# Reshaping a minibinder against a Pseudomonas heme-binding protein

The binder covers a stretch of the target, a heme-binding protein from Pseudomonas, where β-strands offer backbone hydrogen bonds. Largely hydrophobic surfaces, formed by those strands and neighboring helices, lie on either side.

Target sequence: MLQWQRFIAVGTPILIQRDTRVGPHNADAARRKAYTALSTKTATRLLAEKARQNPEAANLNTLPELLLLGGGVPLYEGDALVGAFGVAGAGGAAQDEQCATEAALAIGLKTNP

Starting binder, 65 residues: QEEELAEKLYEVIRNLYEKSSDAIVFNIPKEGGSKRLRRILEKLASSDDPDIRIQASEEFLRSLQ

Co-folded model of the target and the binder:
């Protein structure tokens, strides 16, 4: 089986939420943003930008596991991809991404190699 | 050292929730990830803070053994 016939299998999600009353749509969005960033090795805001500018990249929007909306970032330790972080509910795609980036940097990780 | 980083991550998450963040997800690859990051997340997942609900998959928790 060629590895390019599907995304590389992603790991195990860890959901952290403020309160059980948090809307399930934001929990699902954060999960899909982390999944997307891990699978593509790309911040989901940047991926959304690429999809708007390139019709072939726009096909990624048809994959139900992905969410091309800012707030997901890959996590790097040096040049090694070690995980991904997704945030939803911080007030918009740019603010979601800023929060994700701040969390990564606080523990010594980068969001690009 | 990992305990200090877990405390820093916890504080960052608390500050993010002050900015009205609703949900935060880490996704860690089954292979090729960081054992240090996994241990940091394990300590975070063990938190009993009533203001933060941490739901880790059974697969992740078993992978830390």
């Amino acid at each position: 089986m060629l590895q390019w016939q599907r995304f590389i299998a992603v790991g195990t999600p860890i959901l952290i939420q403020r309160d059980t009353r948090v809307g399930p749509h934001n929990a699902d969005a954060a999960r899909r943003k982390a999944y997307t960033a891990l699978s593509t090795k790309t911040a989901t805001r940047l991926l959304a930008e690429k999809a708007r500018q390139n019709p072939e990249a726009a096909n990624l929007n048809t994959l139900p596991e992905l969410l091309l909306l800012g707030g997901g970032v890959p996590l790097y330790e040096g040049d090694a991809l070690v995980g991904a972080f997704g945030v939803a509910g911080a007030g918009g795609a740019a603010q979601d991404e800023q929060c994700a980036t701040e969390a990564a940097l606080a523990i010594g990780l980068k969001t690009n190699p | 050292q990992e305990e200090e980083l877990a405390e820093k991550l916890y504080e960052v998450i608390r500050n993010l929730y002050e900015k009205s963040s609703d949900a935060i997800v880490f996704n860690i690859p089954k292979e090729g990830g960081s054992k240090r990051l996994r241990r940091i997340l394990e300590k975070l997942a063990s938190s009993d803070d009533p203001d933060i609900r941490i739901q880790a998959s059974e697969e992740f928790l078993r992978s830390l053994q």

The binder has three helices and two strands, the first of which pairs with the target along both edges. All structures and outcomes here are computed predictions, untested by experiment. Each design applies one or more swaps to the baseline, the best binder so far, and is compared with it.

## L5I/V12K/L16D/L41M

In the binder's first helix, L5 grazes target I107, V12 rests on target A103 and L16 on target C99. L41, in the second helix, meets target I14. Predicted binding after these swaps is weaker, so the starting binder remains the baseline.

No reliable bound arrangement emerges. Placing two charges against nonpolar surface is a plausible cause, though the four swaps cannot be separated.

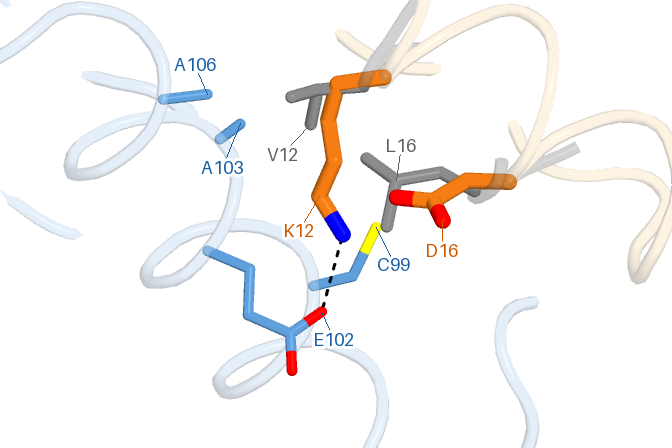
V12K and L16D near target C99, E102, A103 and A106, with old side chains gray, new ones orange and target residues blue. Here and below, any dashes link polar atoms that lie close in one sampled model; the text follows the consensus of the predictions, so the two can differ.

## L5D/I24R

Binder L5 only brushes target I107, while I24, in the first strand, pairs its backbone with target I16 and leans on F85 and V87. Together, the swaps are predicted to make the binder hold the target better, and both are kept.

D5 now rests against target I107, and R24 adds target C99 to the old contacts. Arginine's longer reach may help, but neither swap is tested alone.

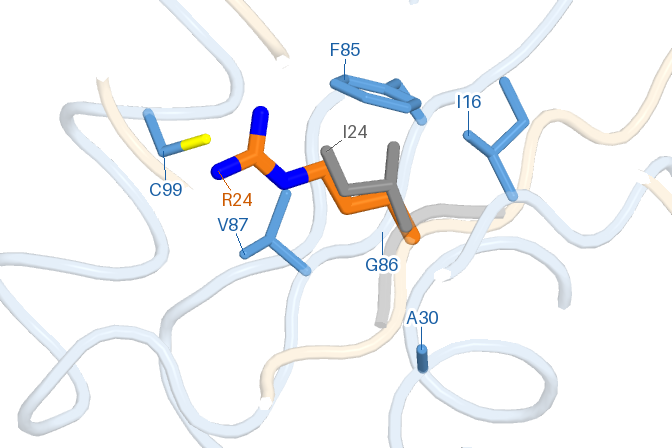
I24R beside target I16, F85, V87 and C99.

## N27Y/F60M

First-strand N27 touches target G11, A34 and L38 and hydrogen-bonds to T12 and A84. F60, in the third helix, covers target T12 and I14. The model suggests that this pair leaves affinity higher than before, making it the baseline.

The binder shifts, and its strand appears to slip by one residue. Y27 pairs with target I14 and lies against I14, L75 and F85, while binder F26 and I28 now face the target helix carrying A34. M60 only skims the old site. The new register probably suits these hydrophobic surfaces better.

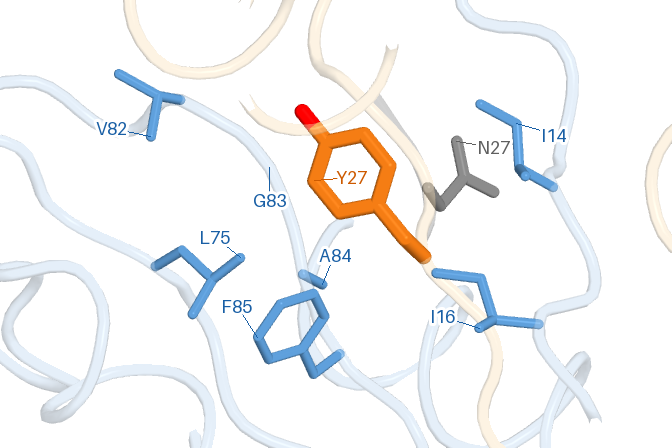
N27Y among target I14, L75, A84 and F85.

## R14K/P29K

R14, in the first helix, has no lasting target contact, and P29, ending the first strand, touches target G11. This variant is expected to bind worse and is dropped.

K29 gains a backbone hydrogen bond with target T12, but binder R24 loses contact with target L15 and its bond to Q17. Such distant losses may outweigh the local gain.

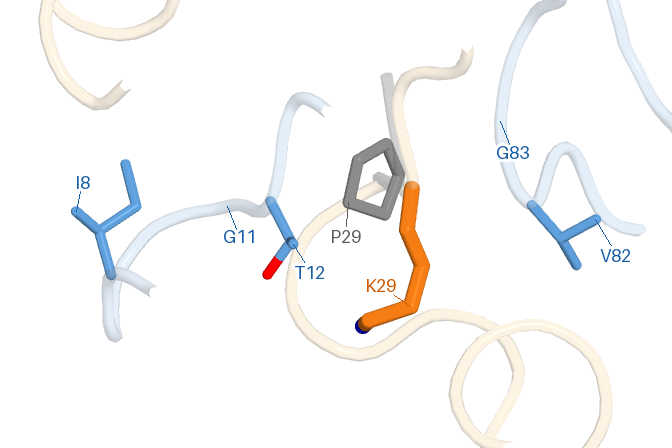
P29K near target G11 and T12.

## I52V/E59D

Binder loop residue I52 grazes target I16 and Q17, while E59 in the third helix makes no steady contact. The computed result is weaker binding, so the baseline stands.

Both shortened side chains engage the target as little as before, leaving no local explanation. Binder R24 again loses contacts, which might contribute.

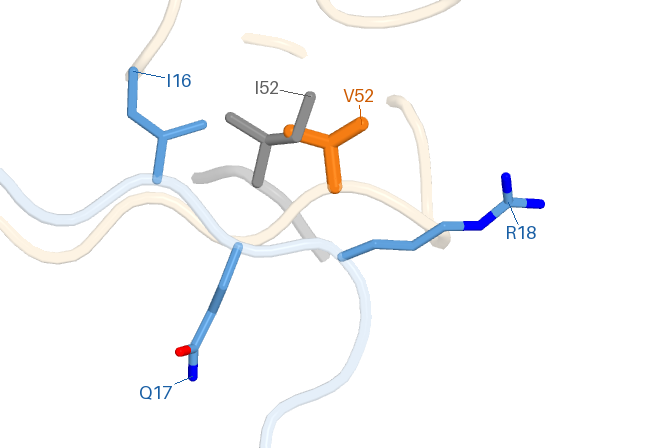
I52V near target I16, Q17 and R18.

## P29S/A56G

Binder P29 sits against target G11, and second-strand A56 just reaches target W4. Modelled binding after these swaps is about the same, and neither is kept.

S29 makes a backbone hydrogen bond with target G11, and G56 brushes target P13. Gains and losses elsewhere seem to cancel.

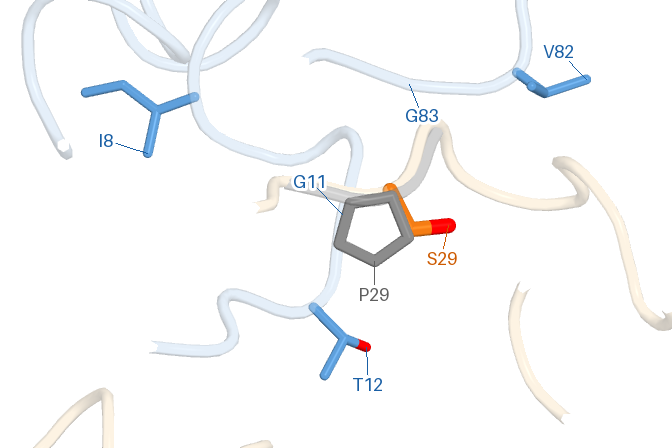
P29S beside target G11 and T12.

## L16Y/S20D

Binder L16 contacts target A90, and S20, in the following loop, hydrogen-bonds to the backbone of target G89. The swaps are predicted to make the design bind worse and are discarded.

The binder moves, with Y16 bonding to target Q98 and E102. D20 forms a salt bridge with target R18 but also approaches target D19. That repulsion, or the movement itself, may cost more than the new bonds supply.

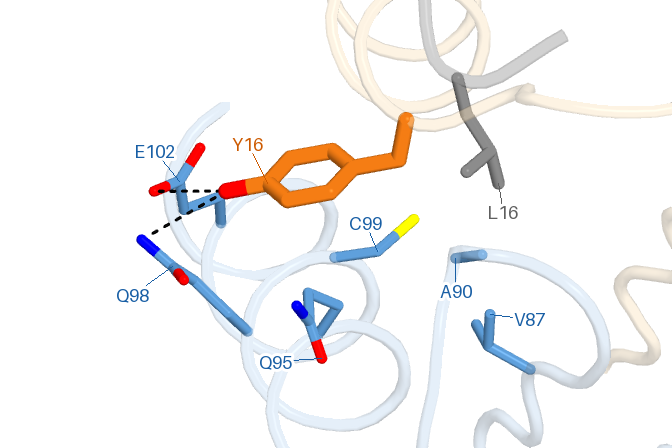
L16Y near target A90, Q98, C99 and E102.

## I28E

First-strand I28 nestles against target P13, A34, Y35 and L38 and pairs with A84. The model suggests that glutamate leaves affinity roughly where it was, so I28 stays.

E28 retains the backbone bond and the contacts with target A34 and L38. Its methylene groups probably replace part of the isoleucine surface.

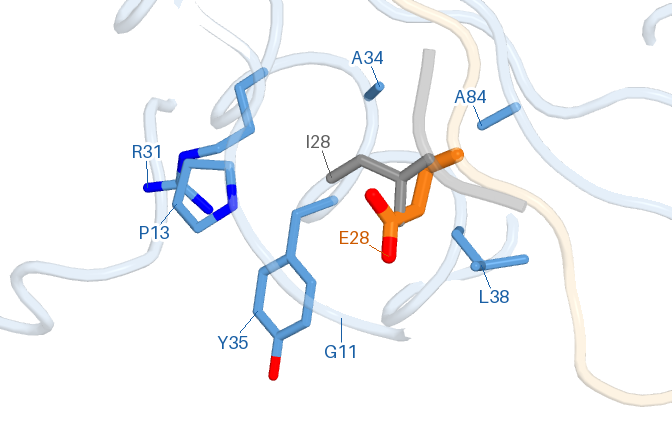
I28E beside target P13, A34, Y35, L38 and A84.

## P29L/G33S

Binder P29 touches target G11, and loop residue G33 skims target V82. This variant is expected to bind less well, and the baseline is unchanged.

In a shifted arrangement, L29 takes up target A34, Y35, L38 and A84, the former partners of binder I28, while S33 has no stable contact. Leucine may pull the strand out of its favored register, as binder S20 and D22 also lose hydrogen bonds.

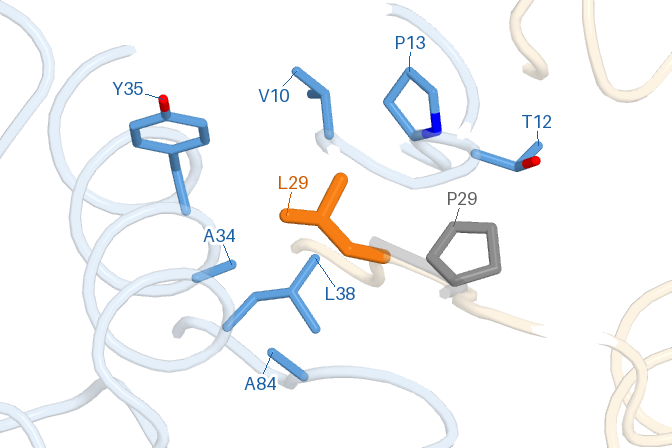
P29L near target A34, Y35, L38 and A84.

## Y27I

Binder Y27 pairs with target I14 and lies against I14, L75 and F85. The calculation gives tighter binding, and I27 joins the baseline.

I27 preserves the backbone pairing and contacts target I16 and F85. This lone swap earns the credit, perhaps because a β-branched, nonpolar side chain favors a strand and brings no hydroxyl into a hydrophobic site.

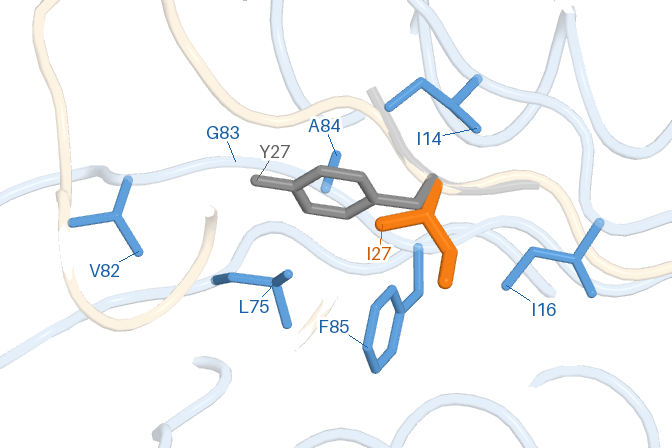
Y27I among target I14, I16, L75 and F85.

## Y17H/F26G/R38A/E42A

First-helix Y17 bonds to the backbone of target I16 and leans on R18. Binder F26 spans target P13 to L15, A30, R31 and A34, while second-helix R38 and E42 touch target I8. Predicted binding after all four swaps is about the same, and they are not adopted.

H17 still meets target R18, G26 keeps only its backbone bond with target G86, and both alanines lose contact. The removed side chains may matter less than their contacts imply, although opposing effects could be hidden.

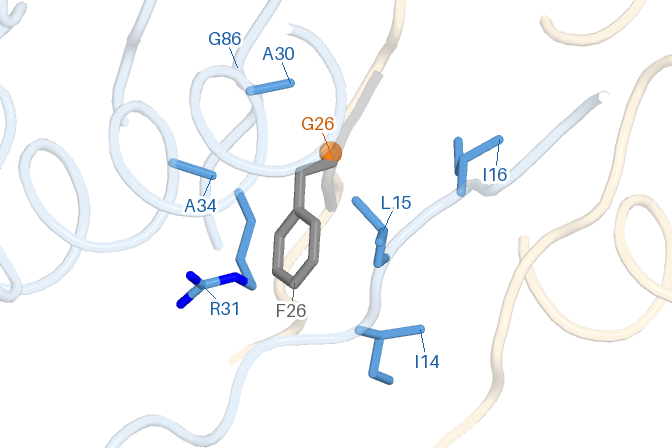
F26G near target L15, A30, R31, A34 and G86.

## L16F/F26W/I28V/R53K

Binder L16 touches target A90, and F26 and I28 flank target A34. Second-strand R53 pairs with target Q17 and forms a salt bridge with D19. These swaps are predicted to weaken binding and are left behind.

F16 reaches target C99 and E102, and W26 keeps most of the old contacts. However, V28 loses target A34 and Y35, and K53 loses both pairing and salt bridge. Loosening the two strands is a possible cause.

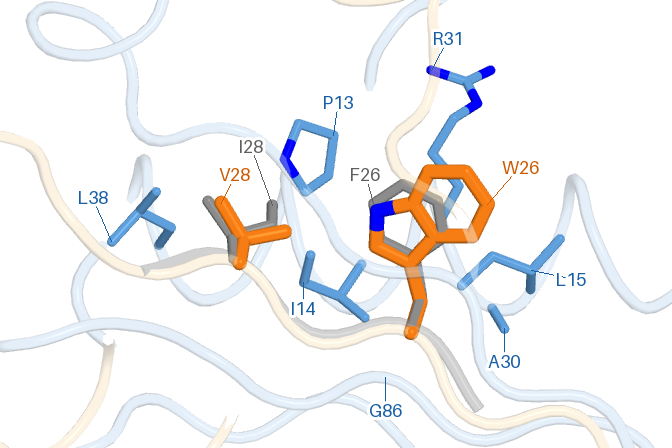
F26W and I28V near target P13, A30, R31 and L38.

## F26H

Binder F26 lies between target P13 to L15 and the helix bearing A30, R31 and A34. The model puts affinity with histidine about where it was, so F26 is retained.

H26 keeps the backbone bond with target G86 and every contact except target P13. This site apparently tolerates a more polar ring.

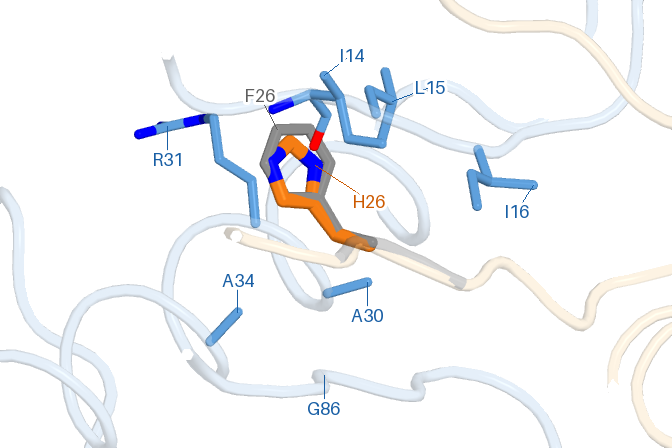
F26H beside target I14, L15, A30, R31 and G86.

## Y17F/V25F/F26H/M60F

Binder Y17 contacts target I16 and R18, and first-strand V25 offers only backbone pairing with target I16. F26 rests by target A30, R31 and A34, and M60 touches target F7. This variant is expected to bind better, and all four swaps are carried forward.

The binder resettles, with F25 reaching target F85, V87, C99 and A103. F17 lies along target I16 to R18, H26 stays on the target helix, and F60 covers target T12 and I14. Filling the hydrophobic patch with F25 is an attractive explanation, but only F26H, neutral alone, has been isolated.

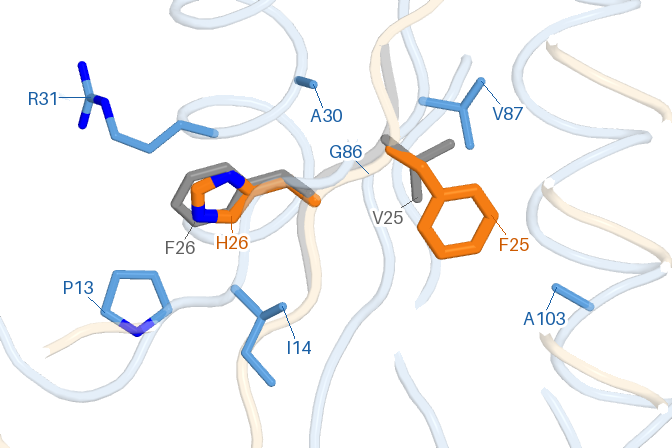
F26H and V25F near target A30, R31, V87 and A103.

## D5W/L9F/R24Y/I54M

In the first helix, D5 touches target I107, and L9 meets target F85, A103 and I107. Binder R24 hydrogen-bonds to target Q17 and D19, and second-strand I54 rests on target I16. Computed binding after these swaps is weaker, so the baseline holds.

W5 and F9 keep the old partners, and M54 moves to target I14. Y24 bonds to the backbone of target V22 but gives up the Q17 and D19 bonds. That trade, or crowding from larger side chains, may be responsible.

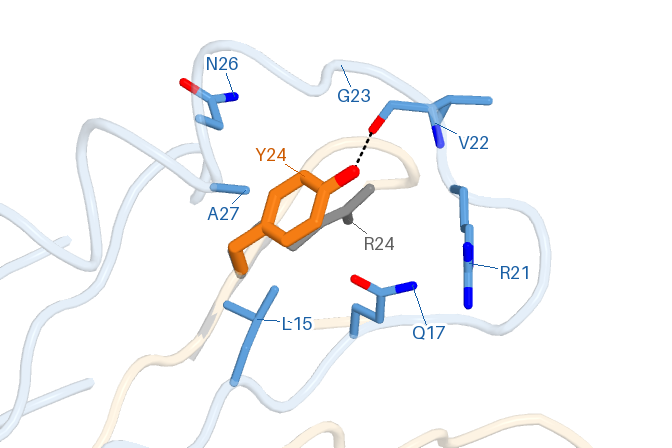
R24Y among target L15, Q17, V22, N26 and A27.

## S21P/I28E

Binder loop residue S21 grazes target R18 and V22, and I28 contacts target A34, Y35 and L38. The pair is predicted to make little difference to binding and is not kept.

P21 remains peripheral, while E28 touches target P13 and L38 and still pairs with A84. Once again, backbone pairing with partial side-chain contact seems sufficient here.

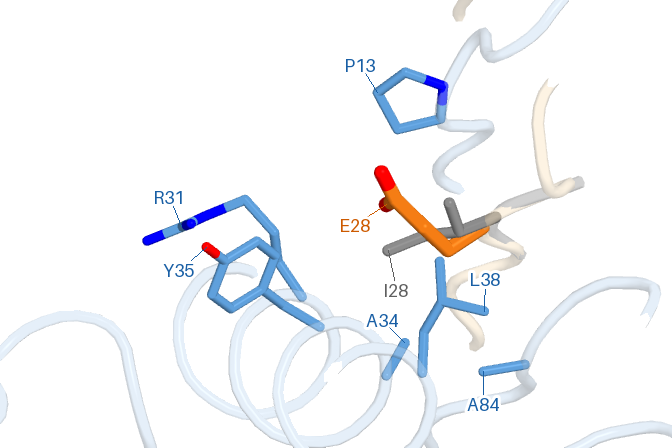
I28E near target P13, A34, L38 and A84.

## What this target wants from a binder

The best design carries L5D/Y17F/I24R/V25F/F26H/N27I, with position 60 back at phenylalanine, and is predicted to bind far better than the start.

Its sequence: QEEEDAEKLYEVIRNLFEKSSDARFHIIPKEGGSKRLRRILEKLASSDDPDIRIQASEEFLRSLQ

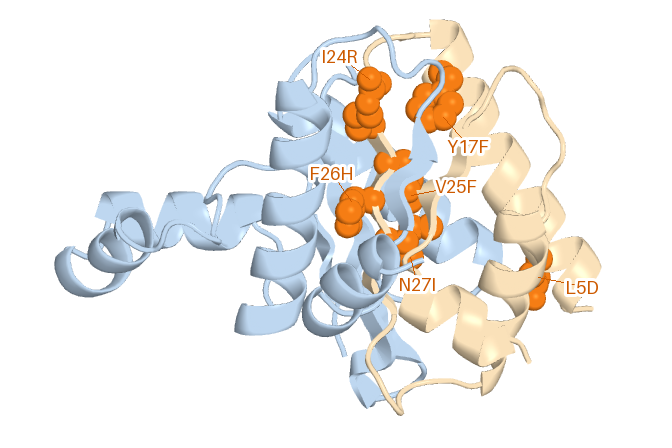
The whole complex, with the target pale blue, the binder pale orange and side chains that differ from the start as orange spheres.

The predictions favor a binder strand whose residues 24 to 28 pair in turn with target A88, I16, G86, I14 and A84. On the face toward target F85, they favor hydrophobic side chains: phenylalanine at 25 and, with the clearest evidence, isoleucine over tyrosine at 27. The opposite face is more permissive, accepting phenylalanine or histidine at 26 and isoleucine or glutamate at 28. At 24, arginine supplies both a long nonpolar stem and hydrogen bonds.

Around this strand, the favored binder keeps nonpolar L9, V12, L16, F17 and F60 against the target, with R53 paired to target Q17. The predictions discourage charges at binder positions 12 and 16, aromatic rings at 16, an acid near target D19, and lysine or leucine at 29. Each of these warnings comes from combined swaps, so each remains tentative.